Side-chain swaps in a minibinder against ribonuclease VapC

The target was ribonuclease VapC from Sphingobium: MTFSLDANTIIALFKGNKQVWKNLERHSTLDCVVSSIVMHELYFGAFNSARVKENLDRIGALRFEVVDFARGDSRTAGEVRTNLARIGKPIGPLDTLIAGQALARGFTVITRNIREFSRVEGLSFENWED

The starting binder was: MSLMEKAKEVAKKVKKIAKKTGKSPVDVAEEIEKEFEKAEKKSGKETKKTREIRDAIRLSFIGLYFDQ

Predicted starting complex, target first:
């Protein structure tokens, strides 16, 4: 089983969140990946912070596999976006990309945004901060 | 010992080696990670113990930044 960690989960990991670390112990770092979409969010946060170099160094310290957003991910994300629009319950545009990739690849999304990701039919998700 | 505690312990050892050798802590951690991966690859066999050590090494990079 492969777990796709969202940006908030990675930030919680850096802050020493005990539940996130306990869940990593249960599942191993080899079972965890980070979408390039999430990497983009982390880099945005770093460049938009008071401590740019320090936060870039933290991102560089991540040893999780990074999964590029590919053509097949794009197709599934387009379907997710369309389905959510049809039911009048859109989620954030970056979250749509993350969910589409997870569905295409069979990942479980790790996020505290359970309410939004629960709107995506067929998606597996967990909150590791609880 | 929790995974976080193991990762912090590895990070402490990394910092000591870095001070002794004049290398950056990240470079030392990368060397340790590569040596462990070299020993692990081509074995094809993963045990619970080797998985725990690998996770502690990989997460020790985060441990280098806990005490900010």
């Amino acid at each position: 089983m492969t777990f796709s960690l969202d940006a908030n989960t990675i930030i919680a990991l850096f802050k020493g969140n005990k539940q996130v670390w306990k869940n990593l112990e249960r599942h191993s770092t080899l079972d965890c990946v980070v979408s390039s979409i999430v990497m983009h969010e982390l880099y945005f946060g770093a460049f938009n912070s008071a401590r740019v170099k320090e936060n870039l160094d933290r991102i560089g310290a991540l040893r999780f596999e990074v999964v590029d957003f590919a053509r097949g991910d794009s197709r599934t994300a387009g379907e997710v976006r369309t389905n959510l629009a049809r039911i009048g319950k859109p989620i954030g545009p970056l979250d749509t990309l993350i969910a589409g990739q997870a569905l295409a690849r069979g990942f479980t999304v790790i996020t505290r945004n359970i309410r939004e990701f629960s709107r995506v039919e067929g998606l597996s998700f967990e909150n590791w901060e609880d | 010992m929790s995974l976080m505690e193991k990762a912090k312990e590895v990070a402490k050892k990394v910092k000591k080696i870095a001070k002794k050798t004049g290398k950056s802590p990240v470079d030392v951690a990368e060397e340790i990670e590569k040596e462990f991966e070299k020993a692990e690859k081509k074995s094809g066999k993963e045990t619970k113990k080797t998985r725990e050590i690998r996770d502690a090494i990989r997460l020790s990079f985060i441990g280098l930044y806990f005490d900010q």

All structures here were modeled, so every effect on binding should be read as a prediction, not a measurement.

The first design made the swaps E30L, R54E and F61L in the starting binder, the initial reference. Glu30 had grazed target Arg63, Arg54 had rested on target Leu30, and Phe61 had covered target Ala61 and Arg63. The set was computed to be unfavorable and was dropped. Leu30 of the binder reached Arg63, but Leu61 lost it and Glu54 hardly met the target, so reduced packing may have outweighed the gain.

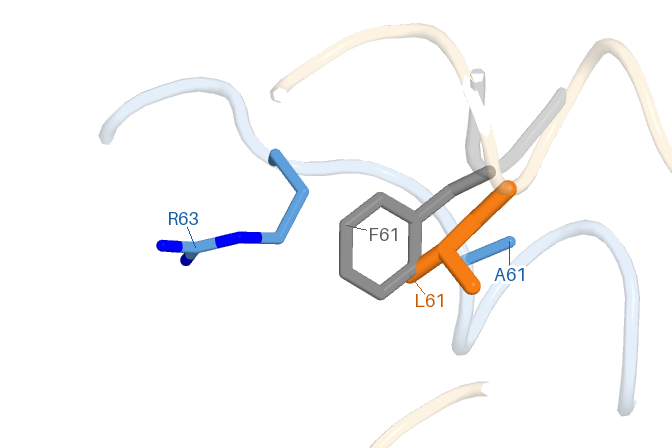
F61L beside target Ala61 and Arg63, with the old side chain gray, the new one orange and target residues blue. The close-ups each come from a single predicted structure, whose polar contacts are dashed; the text counts only contacts that most of the models share.

The second design combined L3E, R54E and Q68M. Leu3 had lain against target Trp21, Leu24 and Glu25, Arg54 against target Leu30, and Gln68 had brushed target Glu54 and Arg58. This was predicted to be severely damaging, and no reliable complex emerged. A carboxylate beside hydrophobic residues and Glu25 was one plausible cause.

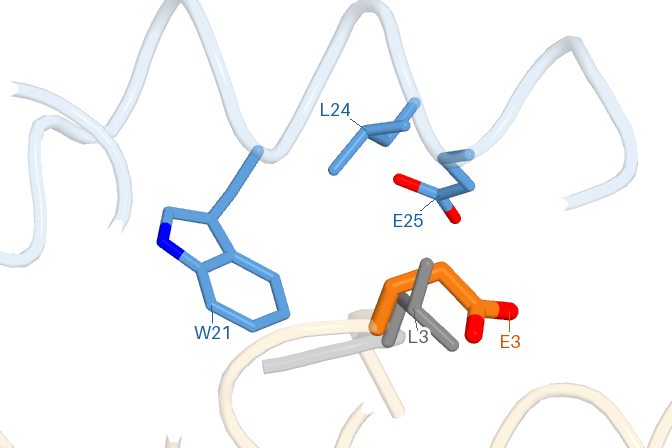
L3E with target Trp21, Leu24 and Glu25.

Next, F66M changed a residue in binder helix 3 that had touched target Gly16 and Trp21. The swap was computed to be favorable and entered the reference. Met66 kept only Trp21, while binder Ile62 gained target Leu62 and binder Tyr65 gained target Phe14. The flexible methionine may have let its neighbors settle closer.

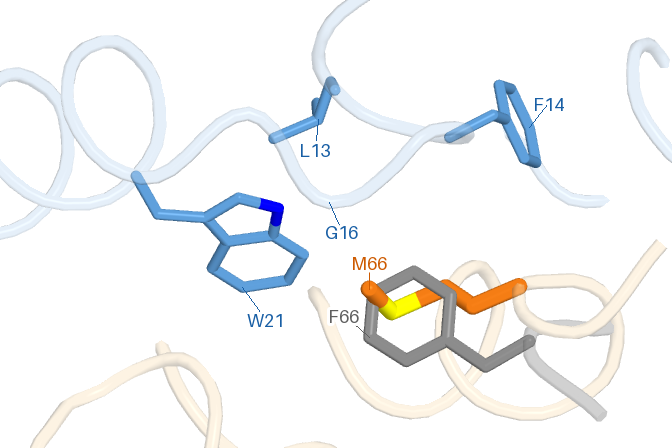
F66M among target Leu13, Phe14, Gly16 and Trp21.

Y65L replaced the adjacent tyrosine, which had spanned target Phe14, Asp57, Arg58 and Ala61. It was computed to be strongly unfavorable, and the reference stood. Leu65 fell short of Phe14, and binder Ile62 lost target Leu62. In this background, the smaller side chain apparently filled the site less well.

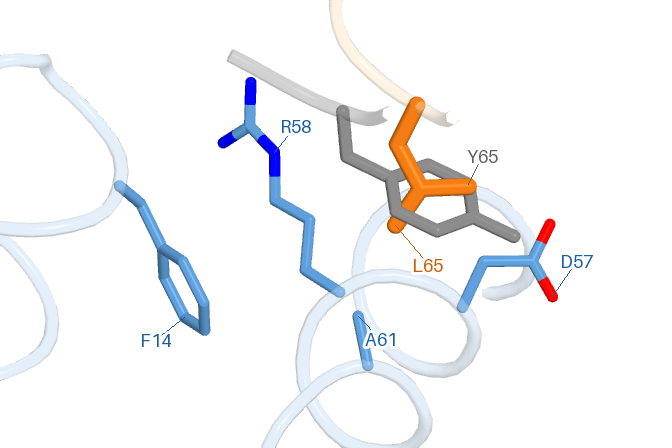
Y65L facing target Phe14, Asp57, Arg58 and Ala61.

The fifth design carried S2A, E33K and F61W. Ser2 had skimmed target Glu25, Glu33 in helix 2 had formed a salt bridge with target Arg63, and Phe61 had touched target Ala61 and Arg63. The trio was predicted to be highly damaging. The binder could not be placed with confidence, perhaps because lysine repelled Arg63 or tryptophan crowded it.

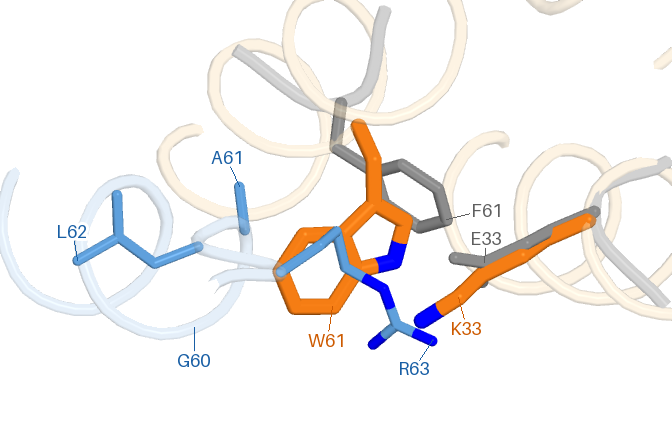
F61W and E33K overlaid on the reference pose, near target Ala61, Leu62 and Arg63.

S2T, M4Q, F61P and Y65L came together. On the target, Ser2 had grazed Glu25, Met4 had met Gly16 and Trp21, Phe61 had covered Ala61 and Arg63, and Tyr65 had touched Phe14, Asp57, Arg58 and Ala61. The design was computed to be unfavorable. Gln4 retained only Trp21, Pro61 only Ala61 and Leu65 only Arg58, and binder Glu30 traded its salt bridge to Arg63 for simple packing. These losses probably added up.

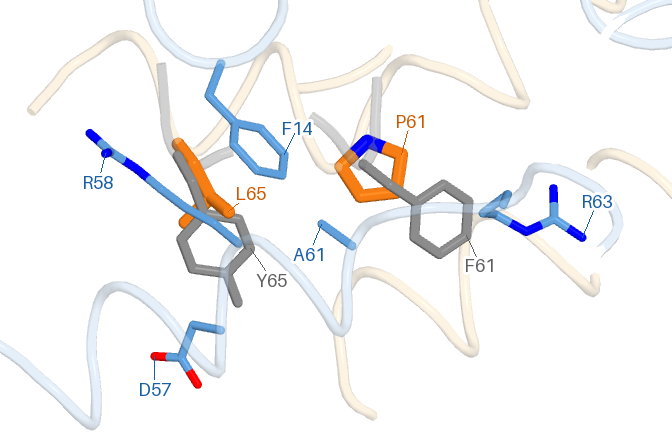
Y65L and F61P with target Phe14, Asp57, Arg58, Ala61 and Arg63.

The seventh design joined A7K, E30G and F61W. Ala7 had sat against target Trp21, Glu30 had paired with target Arg63, and Phe61 had touched target Ala61 and Arg63. The swaps were predicted to be severely damaging, leaving no dependable binding mode. Lysine may not have fit alanine's small space, and glycine may have loosened helix 2, though neither was tested alone.

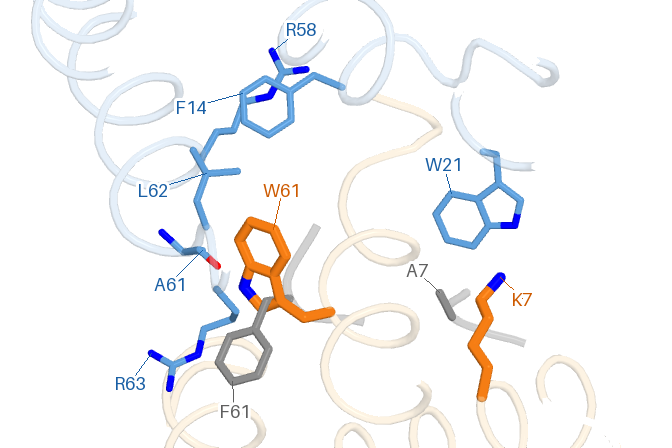
F61W and A7K near target Phe14, Trp21, Ala61 and Arg63.

Then came K23M, G63A and Y65L. Binder Lys23, in a loop, and Gly63, in helix 3, had made no lasting target contact, whereas Tyr65 had touched target Phe14, Asp57, Arg58 and Ala61. The combination was predicted to be advantageous and became the reference. Leu65 held Asp57 and Arg58, binder Ile62 exchanged target Leu62 for Ala61, and binder Glu30 lost its salt bridge. These contacts did not explain the gain. Since Y65L alone had done badly, Met23, Ala63 or both presumably compensated without touching the target, perhaps through alanine steadying the helix.

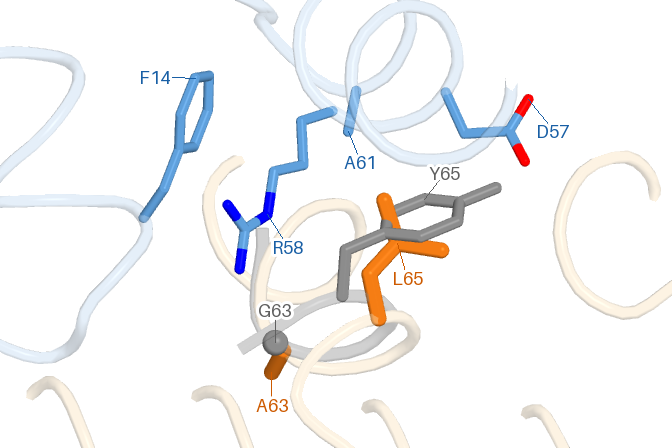
Y65L and G63A beside target Phe14, Asp57, Arg58 and Ala61.

L59E altered a helix 3 leucine that had nestled among target Trp21, Leu24 and Thr29. This lone swap was computed to be strongly unfavorable. No trustworthy complex was found, most likely because burying a carboxylate against this largely nonpolar patch would strip away its water with little in return.

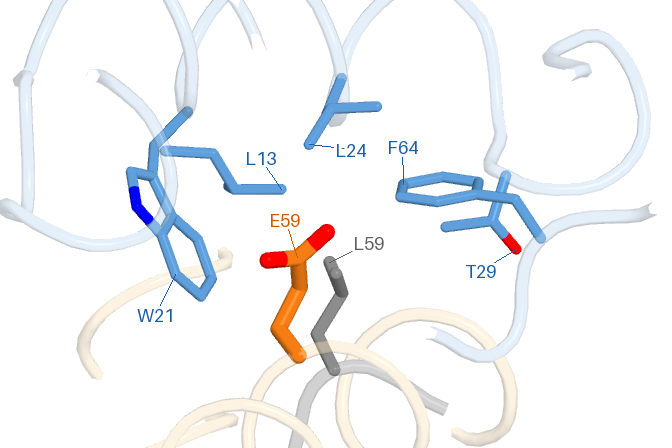
L59E overlaid on the reference pose, among target Trp21, Leu24 and Thr29.

The tenth design introduced E30Q, D55S and I62K. Glu30 had brushed target Arg63, Asp55 had hydrogen bonded to target Ser28 and Thr29, and Ile62 had leaned on target Leu13, Phe14 and Ala61. Together they were predicted to be highly damaging, and the binder's position became uncertain. Lysine probably suited the hydrophobic site poorly, and serine may have been too short for aspartate's bonds.

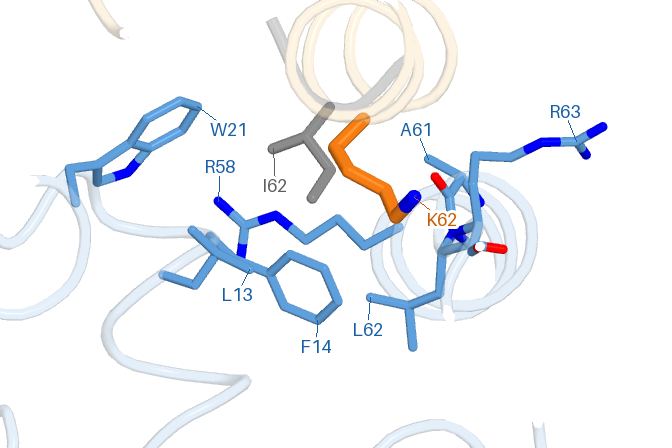
I62K overlaid on the reference pose, near target Leu13, Phe14, Trp21 and Ala61.

D55E lengthened the acid that had bonded to target Ser28 and Thr29, including the Thr29 backbone. The swap was computed to be unfavorable. Glu55 kept those bonds, but binder Arg54 lost target Leu30, and contacts shifted farther along helix 3, with both gains and losses. The extra methylene may have nudged the helix, although the contacts gave no clear explanation.

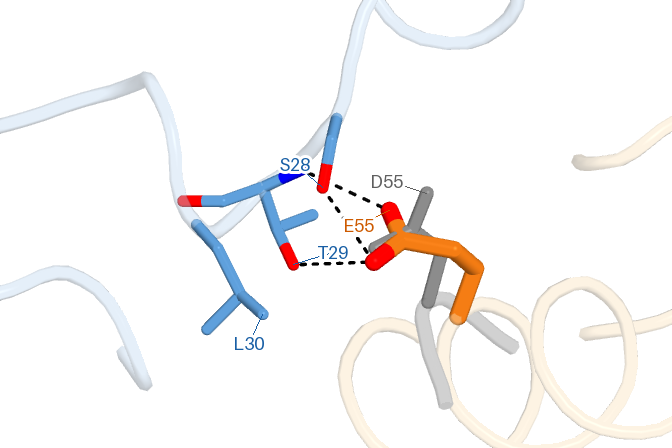
D55E with target Ser28, Thr29 and Leu30.

The twelfth design held E30R, E33Q, R54S and D55Y. On the target, Glu30 had grazed Arg63, Glu33 had paired with it, Arg54 had touched Leu30, and Asp55 had bonded to Ser28 and Thr29. The set was computed to be very unfavorable. Tyr55 found the backbone of target Leu24 and His27, but the salt bridge and Leu30 contact vanished, and binder Arg58 and Leu59 lost Thr29. Repulsion between the new Arg30 and Arg63 probably added to the cost.

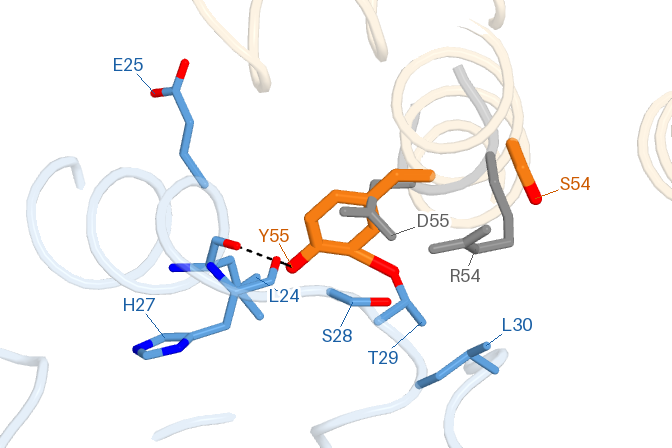
D55Y and R54S near target Leu24, His27, Ser28, Thr29 and Leu30.

M1Q, A7L, R54L and D55N followed. Met1 had skimmed target Glu25, Ala7 had touched target Trp21, Arg54 had met target Leu30, and Asp55 had bonded to target Ser28 and Thr29. The design was predicted to be severely damaging and gave no convincing complex. Leucine may have crowded Trp21, or neutral asparagine may have accepted hydrogen bonds less well than aspartate.

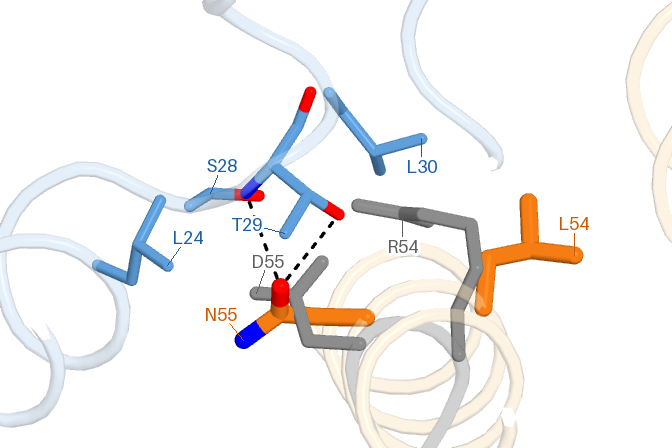
D55N and R54L beside target Leu24, Ser28, Thr29 and Leu30.

R54Q, L59N and F61V all fell in helix 3. On the target, Arg54 had touched Leu30, Leu59 had met Trp21, Leu24 and Thr29, and Phe61 had covered Ala61 and Arg63. These swaps were computed to be strongly unfavorable, with no reliable placement. Given the L59E result, polar Asn59 was the leading suspect.

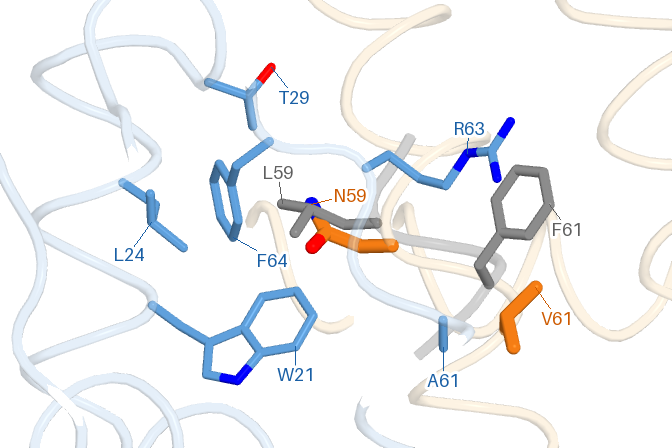
L59N and F61V overlaid on the reference pose, with target Trp21, Leu24, Thr29, Ala61 and Arg63.

The fifteenth design made R51K, E52L, F61P and L64V in the same helix. Arg51 had rested on target Ser28 and Phe61 on target Ala61 and Arg63, while Glu52 and Leu64 had lacked persistent target contacts. It was predicted to be advantageous, and all four swaps entered the reference. Lys51 hydrogen bonded to the backbone of target Glu25 and His27, Leu52 lay against Glu25, and binder Leu3 gained a backbone hydrogen bond with Glu25. Pro61 kept only Ala61, and binder Asp55 lost its bond to Ser28. Removing an acid near Glu25 may have allowed a closer fit, but no swap was isolated.

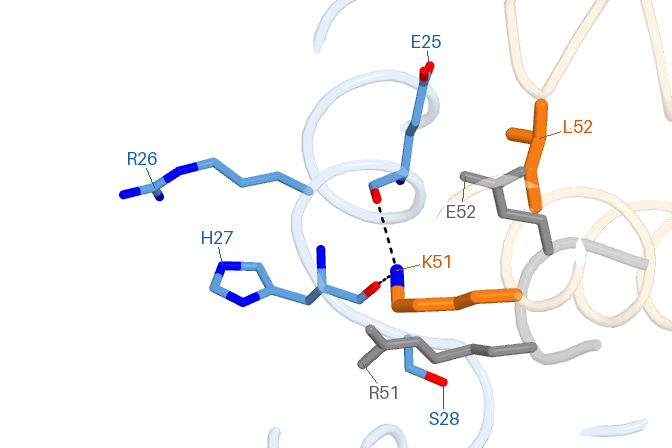
R51K and E52L alongside target Glu25, Arg26, His27 and Ser28.

Another design combined S2A, L3W, E30A and E33L. Ser2 had brushed target Glu25, Leu3 had engaged target Trp21, Leu24 and Glu25, and Glu30 had grazed target Arg63, the salt bridge partner of Glu33. The group was predicted to be highly damaging, and no dependable arrangement emerged. Tryptophan's bulk or the removal of both acids near Arg63 could have been responsible.

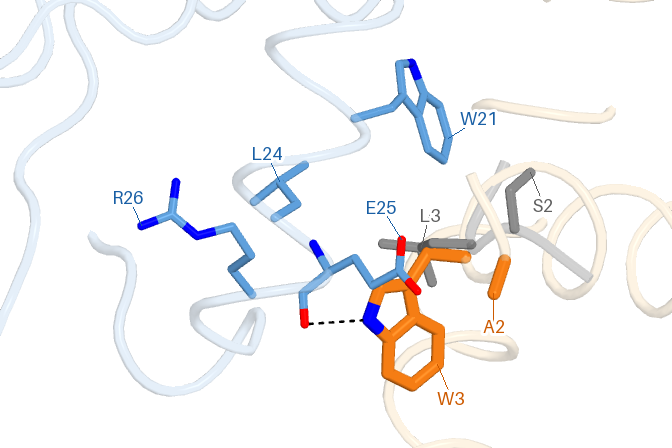
L3W and S2A with target Trp21, Leu24, Glu25 and Arg26.

The seventeenth design carried A7M, K51Y, L59R and L65I. On the target, Ala7 had touched Trp21, Lys51 had engaged Glu25, His27 and Ser28, Leu59 had met Trp21, Leu24 and Thr29, and Leu65 had lain on Asp57 and Arg58. It was computed to be very unfavorable, and the binder could not be positioned reliably. Charge at position 59 and bulk at position 7 were plausible causes, echoing earlier designs.

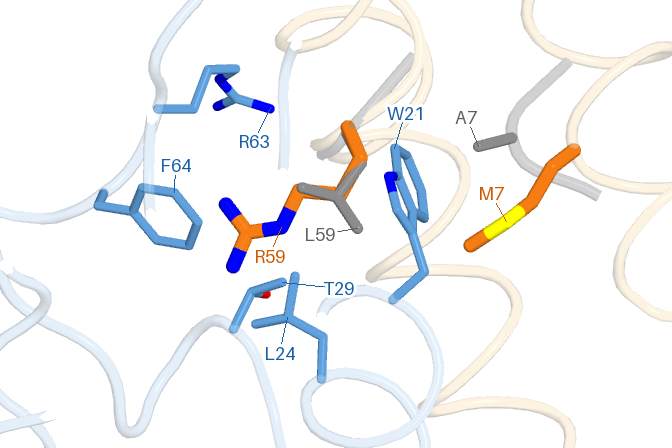
L59R and A7M overlaid on the reference pose, near target Trp21, Leu24 and Thr29.

The best design was the fifteenth, computed to be far more favorable than the start, with a confidently modeled interface. It carried K23M, R51K, E52L, F61P, G63A, L64V, Y65L and F66M.

Its sequence was: MSLMEKAKEVAKKVKKIAKKTGMSPVDVAEEIEKEFEKAEKKSGKETKKTKLIRDAIRLSPIAVLMDQ

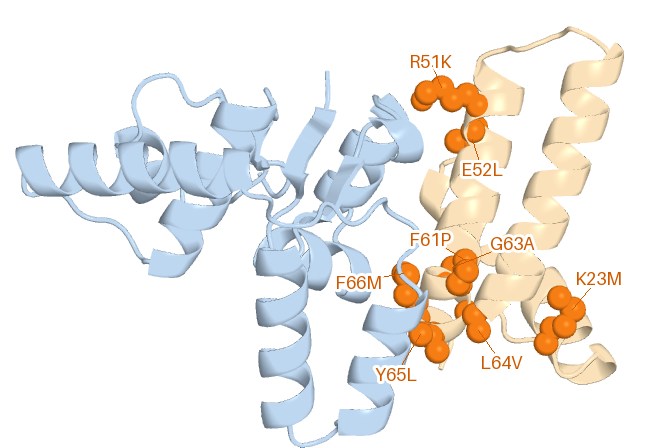
The whole final complex, with the target pale blue, the binder pale orange and side chains that differ from the start as orange spheres.

Overall, the predictions favored a hydrophobic cluster around target Trp21, built from binder Leu3, Met4, Ala7, Leu59 and Met66, with Ile62 covering target Leu13 and Phe14. Single swaps supported leucine over glutamate at binder position 59 and methionine over phenylalanine at 66. At 65, leucine in place of tyrosine came out ahead only alongside K23M and G63A.

Around that cluster, the models favored binder Asp55 over the longer glutamate at target Thr29, supported by binder Arg58. Evidence from combined swaps also pointed to Glu33 opposite target Arg63, Arg54 on target Leu30, and Lys51 with nonpolar Leu52 near target Glu25. The changes to avoid, mostly inferred from grouped swaps, were charged or polar residues at binder positions 3, 59 and 62, extra bulk at 3, 7 and 61, and loss of the acid facing Arg63.